Designing a minibinder against a DUF5753 domain-containing protein

The starting design was an 82-residue minibinder that sat against the strands and neighbouring loops of its target, a DUF5753 domain-containing protein from Micromonosporaceae. All structures and outcomes described here were computed, and none was measured.

Target sequence: MDRHADAARLRLDPHPSRTTVLDGAWWPHSTDAATELPALVKALSDLRGEITHVLLNPAEWDLPHPPRAAAGRSVARLGWYTSQPAGLVTVMSDFGRDRFDLLVVPPGASQGSADAALTAAADGGDERRAPELLAGIERAG

Starting binder: GIDDDDTELGVYPLYVRLAGKPVTVQLWVARRPSGELAFELFFFDDRTKKARDPTLADLDAVERLIKARVPYDPSEIFAEAR

The two are predicted to dock like this:
């Protein structure tokens, strides 16, 4: 019985396609940014190196919106922009030299809807942007 | 451009279609030790994830959108990009 079991529920495209917009998906456990973003930063830092920036839509996360998330060797600056599309988080390493666009699956999504969304966002043939995928999750759930 | 000793103020994104293609635009804003603002402007083709050079039409369209959304005056970096 594991009270701290899940860091990030994260699925990345293992073979990035030139025809896909999204690089994967993330299913946070809550809308609490101070708890959830350090978990994302840690998971991506372990995979891709130092995470320097995360860009977020402020409407999708509970206040307060912290300016930074620290995990491992990464201290990521959090940018809260109304111009960030619904359902999209942008994660940058190495001061923007590498970028990952991830679908944010709502924490309350059903397991079936979340699994489908995680699979679709990590599928090299899916060209949908995050708001379209998010709309499909919300209709199913 | 932005130098190592500048203090970052923000990374402002814009997600658009330019000539039918999905493009991410980022305006990076920093403050020099002198107190002056410094900027970098990036255009990314979202399918390839690679930076690309904007056209004059791209710059005209994007400048208007960025000015409406960003609390800094980016006119100089757009003039330099032309």
């Amino acid at each position: 019985m594991d009270r701290h079991a899940d860091a990030a529920r994260l699925r990345l495209d293992p073979h990035p396609s030139r025809t896909t917009v999204l690089d994967g998906a993330w299913w946070p456990h809550s809308t609490d940014a101070a708890t959830e973003l350090p978990a994302l930063v840690k998971a991506l830092s372990d995979l891709r190196g130092e995470i320097t920036h995360v860009l977020l839509n402020p409407a999708e996360w509970d206040l307060p919106h912290p300016p930074r998330a620290a995990a491992g060797r990464s201290v990521a600056r959090l940018g809260w922009y109304t111009s960030q599309p619904a359902g999209l988080v942008t994660v940058m390493s190495d001061f923007g030299r590498d970028r990952f666009d991830l679908l944010v699956v709502p924490p309350g999504a059903s397991q079936g809807s979340a699994d489908a969304a995680l699979t679709a966002a990590a599928d090299g043939g899916d060209e949908r942007r995050a708001p379209e995928l998010l709309a499909g999750i919300e209709r199913a759930g | 451009g932005i130098d190592d000793d500048d203090t970052e103020l923000g990374v402002y994104p814009l997600y658009v279609r330019l000539a039918g293609k999905p493009v991410t635009v980022q305006l990076w804003v920093a403050r020099r030790p002198s107190g002056e603002l410094a900027f970098e402007l990036f255009f990314f083709d979202d399918r390839t994830k690679k930076a690309r050079d904007p056209t004059l039409a791209d710059l005209d369209a994007v400048e208007r959108l960025i000015k409406a959304r960003v609390p800094y005056d980016p006119s100089e970096i757009f003039a330099e990009a032309r």

The binder's first strand ran past target H53, L55, R77 and Y81. Its second strand rested W28 on target H53, M92, F95 and G96, and a charged binder loop reached target D23, R99 and D101. Every substitution below was in the binder, made on the best design so far.

The first trial was K49→Y. This loop lysine formed salt bridges with target D23 and D101 and a hydrogen bond to the V21 backbone. The variant ranked far lower and could not be placed with confidence. The two acids probably needed a positive partner, which tyrosine could not supply.

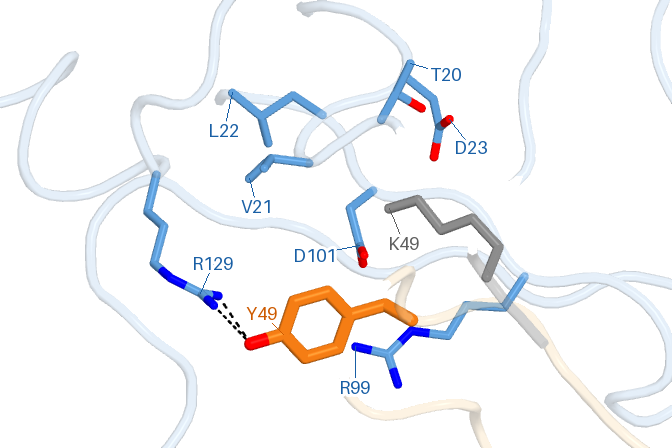
K49→Y, with the old side chain gray, the new one orange and target residues, including V21, D23 and D101, blue. Here and below, any dashes link polar atoms that lie close in one sampled model; the discussion ignores those that don't recur across predictions.

Y12→L changed a first-strand residue that lay against target Y81. It came out far behind in the prediction, with no reliable pose. Leucine may have been a poor replacement for contact between aromatic rings.

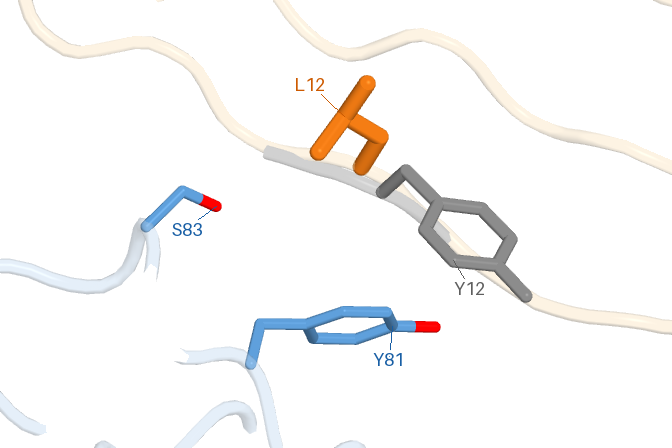
Y12→L beside target Y81 and S83.

E8→K reversed the charge of a first-strand glutamate that paired with target R77 and hydrogen-bonded to H53. It scored below the starting design, and its placement was uncertain. Repulsion between lysine and the arginine was a likely cause.

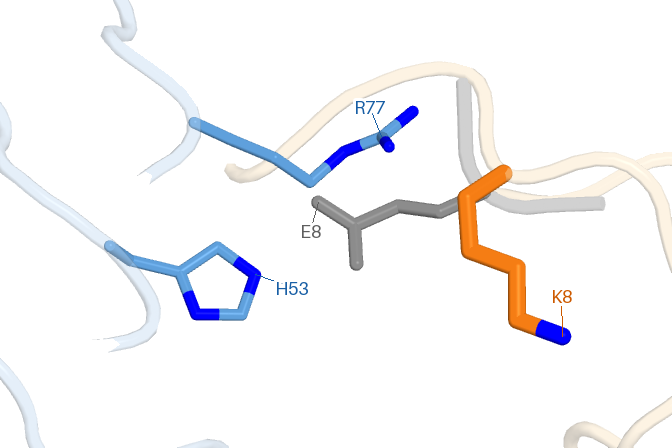
E8→K laid onto the earlier pose, with target H53 and R77.

Y15→D replaced a first-strand tyrosine that hydrogen-bonded to target Q84 and T90 and touched P85 and L88. This ranked higher and was kept. D15 had no lasting contact, but the binder shifted: I2 and the D3 backbone met target R77, and D4 made a backbone hydrogen bond to target R68, while E8 let go of target H53. Removing the ring may have allowed a more favorable seating.

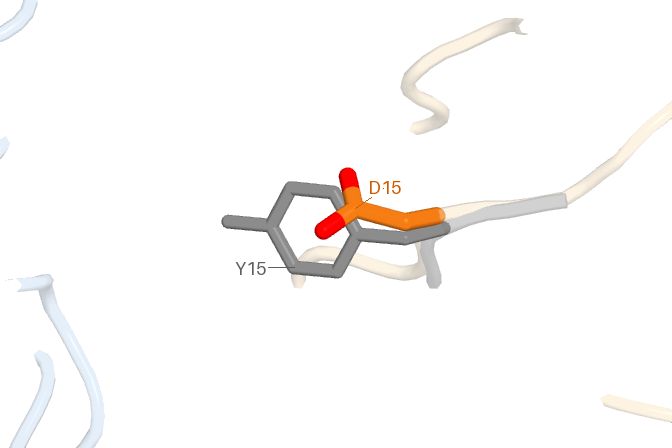
Y15→D, with the old binder laid onto the new pose and no target residue near enough to draw.

Next came F42→K, on the third strand, where phenylalanine nestled against target H53, M92, F95 and G96. It ranked lower. Lysine made only a hydrogen bond to the target F95 backbone, and the pose shifted, losing the new N-terminal contacts. This patch seemed to prefer a nonpolar ring.

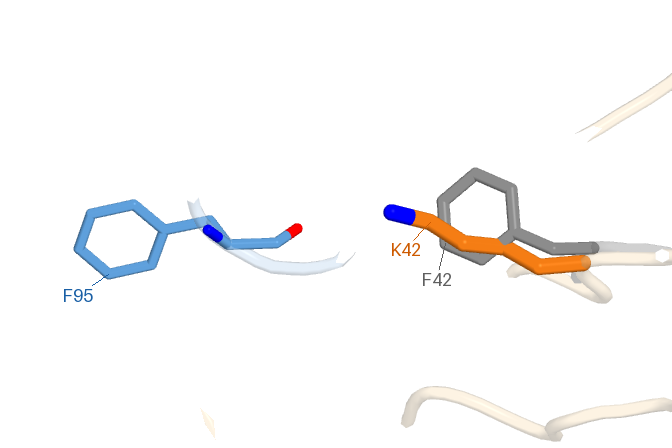
F42→K near target F95, with the old binder laid onto the new pose.

E40→L, on the same strand, replaced a hydrogen-bond partner of target H53. The result scored far below the best design so far and had no dependable pose. Leucine's side chain cannot hydrogen-bond, which plausibly left the histidine unpartnered.

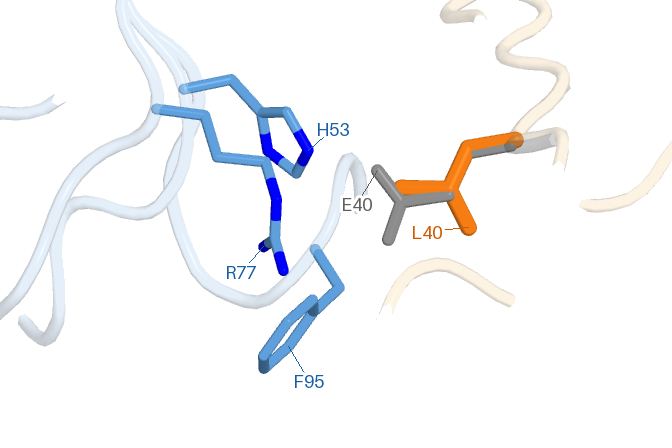
E40→L laid onto the earlier pose, with target H53, R77 and F95.

E8→N was tried with the glutamate now bridging target R68 and R77. It came out ahead and was carried forward. Asparagine gave up the salt bridges but hydrogen-bonded to target R77 and the backbones of P67 and L78. A short, neutral amide can both donate and accept hydrogen bonds, which apparently suited this spot better than either charge.

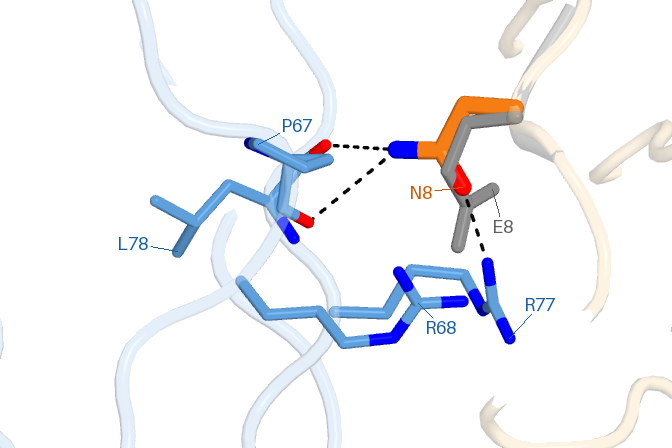
E8→N among target P67, R68, R77 and L78.

V11→L enlarged a first-strand side chain resting on target L55 and G79. The design ranked far lower, without a trustworthy placement. Valine's compact shape and preference for strands may both have mattered.

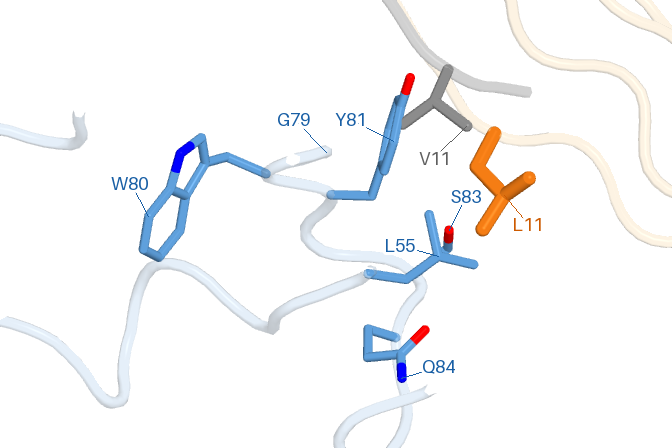
V11→L with target L55, G79, Y81 and their neighbours.

I2→K/D3→E/F44→Y changed two loop residues that contacted target R77, along with a third-strand ring lying on target M92, G96 and R99. The combination fell far behind, and no clear pose emerged. A lysine beside arginine or a hydroxyl in a packed site could have been responsible, but the trial did not separate them.

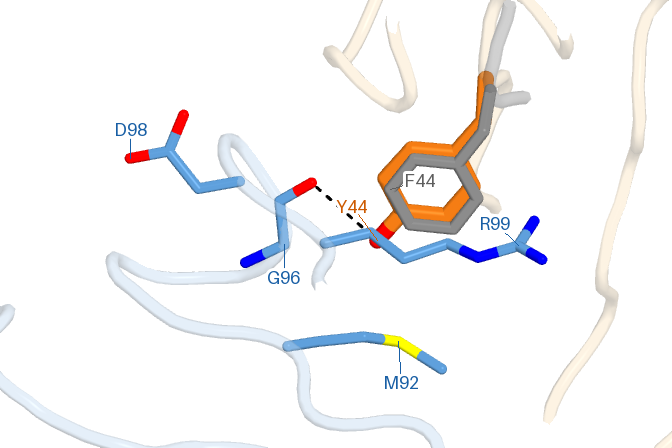
F44→Y with target M92, G96, D98 and R99.

In P13→A/D15→P/R69→E, only the first-strand P13 had a steady contact beforehand, against target Y81; R69 was on the first helix. The set scored above the best design so far and replaced it. A13 still touched target Y81 and added a backbone hydrogen bond to it, and binder V11 reached that ring too. P15 and E69 made no steady contacts. Alanine has the backbone NH that proline lacks, a possible explanation, though it was never tested alone.

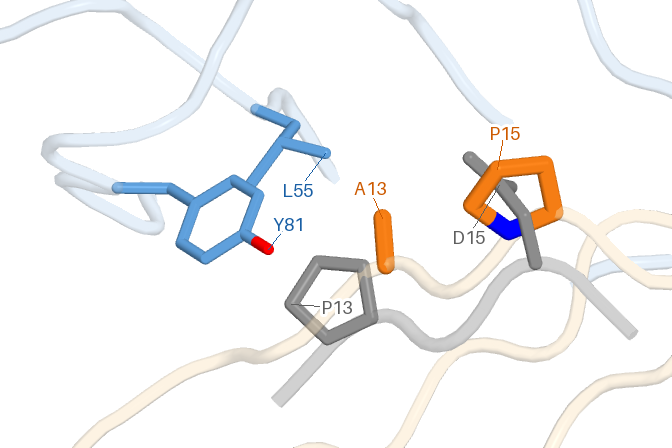
P13→A/D15→P with target L55 and Y81.

E40→L/K49→F/K50→L put nonpolar residues in place of the partners of target H53, the D23 and D101 pair, and D98, respectively. It ranked far lower, with its position unresolved. E40→L alone had already produced a large drop, so the lysines' share was unclear.

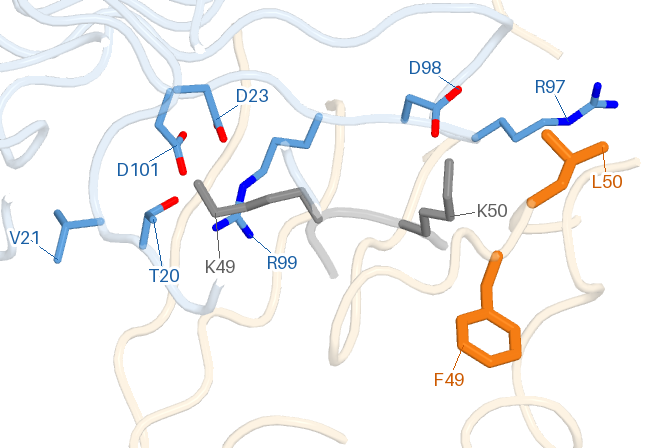
K49→F/K50→L laid onto the earlier pose, near target D23, D98, R99 and D101.

R47→H/R52→Y/E80→A involved a loop arginine touching target T19, plus a loop residue and a second-helix residue without steady contacts. It came out ahead, and all three were retained. H47 still touched target T19 and the other two gained no steady partner, while binder D6 and W28 lost contacts with target R68 and M92, respectively. The contacts did not explain the gain.

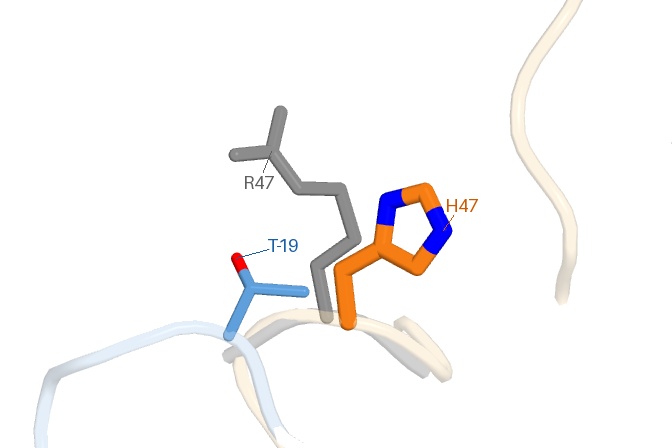
R47→H beside target T19.

N8→D/K49→I/K50→Q altered the asparagine bonded to target P67, R77 and L78 and the lysines paired with target D23, D101 and D98. This scored far below the best design so far. D8 formed a salt bridge with target R68, I49 touched target P16 and kept the backbone bond to R99, and Q50 had no steady partner. Losing the amide's hydrogen bonds and the lysines' salt bridges together probably outweighed the new contacts.

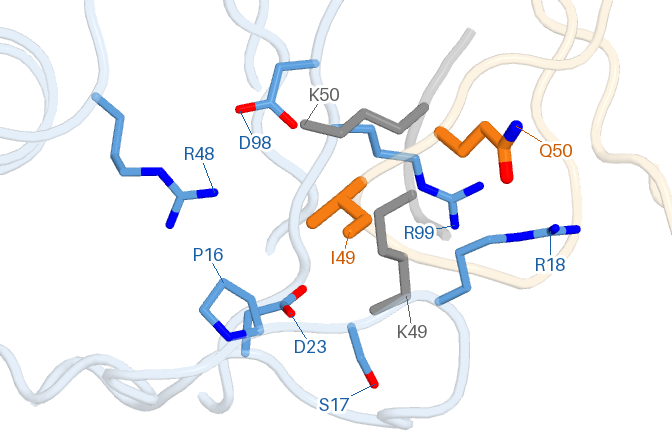
K49→I/K50→Q near target P16, D23, D98 and R99.

D3→A trimmed a loop residue with a backbone hydrogen bond to target R77. It ranked about level and was not adopted. Alanine kept that bond, suggesting that the acidic side chain contributed little.

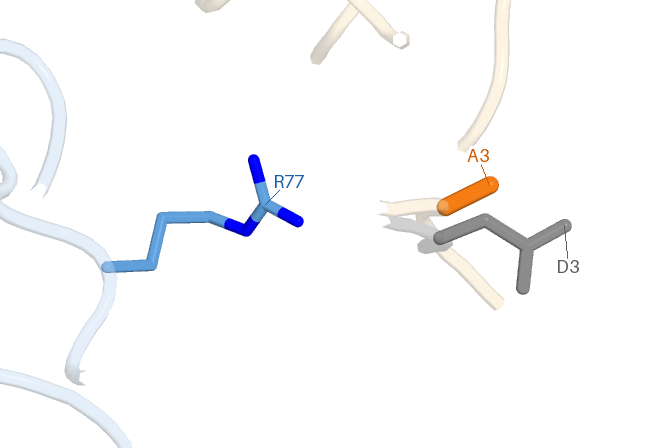
D3→A beside target R77.

D3→E/T24→I/E40→D changed that same loop position, a second-strand threonine that grazed target R99, and the glutamate bonded to target H53. The trio came out behind. D40 still bonded to the histidine, but E3's backbone bond moved to target R68, and binder N8 lost its hydrogen bonds to target P67 and R77. That rearrangement may have contributed.

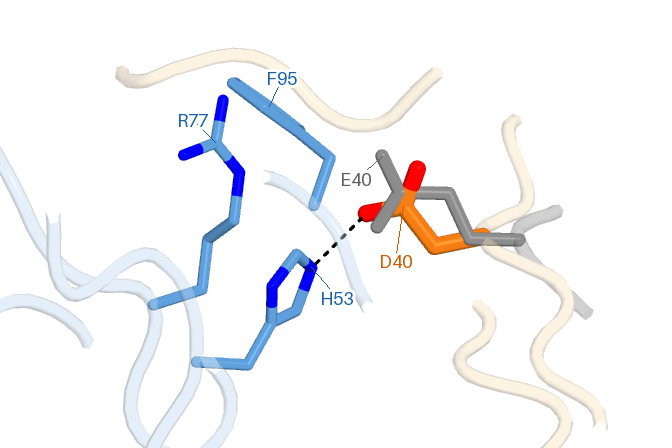
E40→D with target H53, R77 and F95.

T24→I was then tried alone, at the fringe of target R99. It also ranked lower, so it could have accounted for some of the preceding drop. Isoleucine likewise only brushed the arginine, but binder A51 lost its backbone bond and packing with target R97, pointing to an indirect effect on the loop.

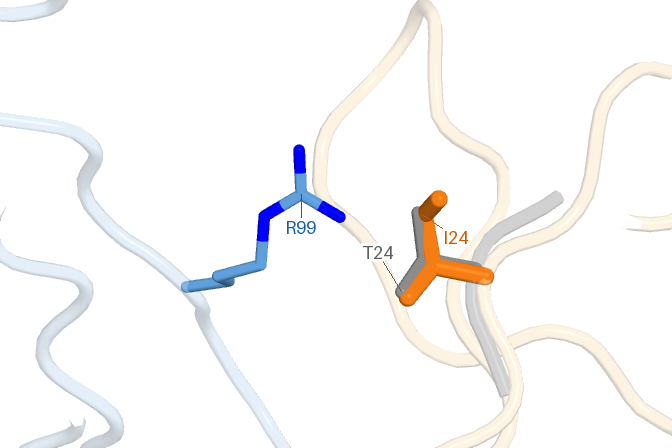
T24→I near target R99.

I2→R put a charge on the loop residue that leaned against target R77. It scored below the best design so far. R2 found no steady partner, and binder N8 lost its hold on target R77. Repulsion between the arginines may have unsettled this end of the interface.

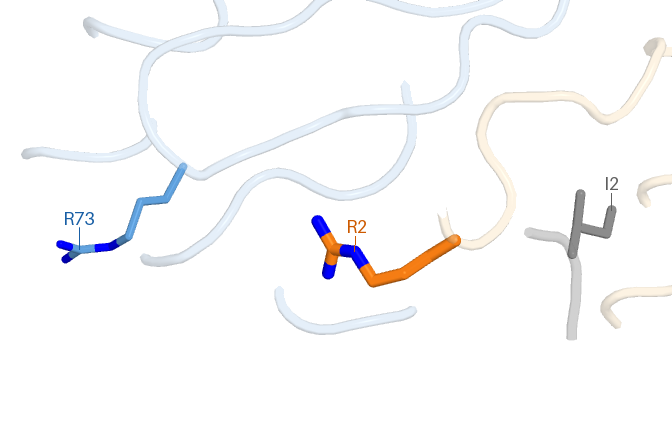
I2→R near target R73, with the old binder laid onto the new pose.

The best design overall therefore carried E8→N/P13→A/Y15→P/R47→H/R52→Y/R69→E/E80→A. It ranked far higher than the start, and its interface was predicted with confidence.

Final binder: GIDDDDTNLGVYALPVRLAGKPVTVQLWVARRPSGELAFELFFFDDHTKKAYDPTLADLDAVERLIKAEVPYDPSEIFAAAR

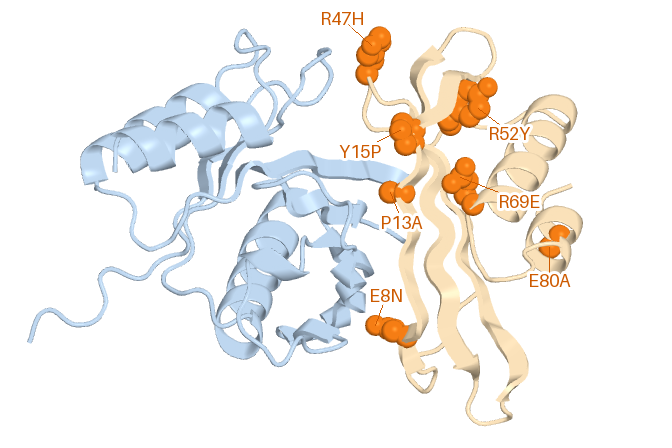
The final complex, with the target pale blue, the binder pale orange and side chains that differ from the start shown as orange spheres.

Taken together, the predictions favored a first strand with a neutral amide at position 8 for target P67, R77 and L78, a compact valine at 11 over target L55 and G79, and a backbone at 13 able to bond to target Y81. Nonpolar I2 suited target R77, while position 3 worked through its backbone and position 15 needed no contact. In the centre, binder W28, F42 and F44 covered the target surface around H53, M92, F95 and G96, with binder E40 hydrogen-bonding to the histidine. In the loop, the predictions favored lysines at 49 and 50 facing target D23, D101 and D98. They disfavored positive charge at binder positions 2, 8 and 42, leucine at 11 or 40 (or at 12 in the starting pose), isoleucine at 24, and loss of the charge at 49.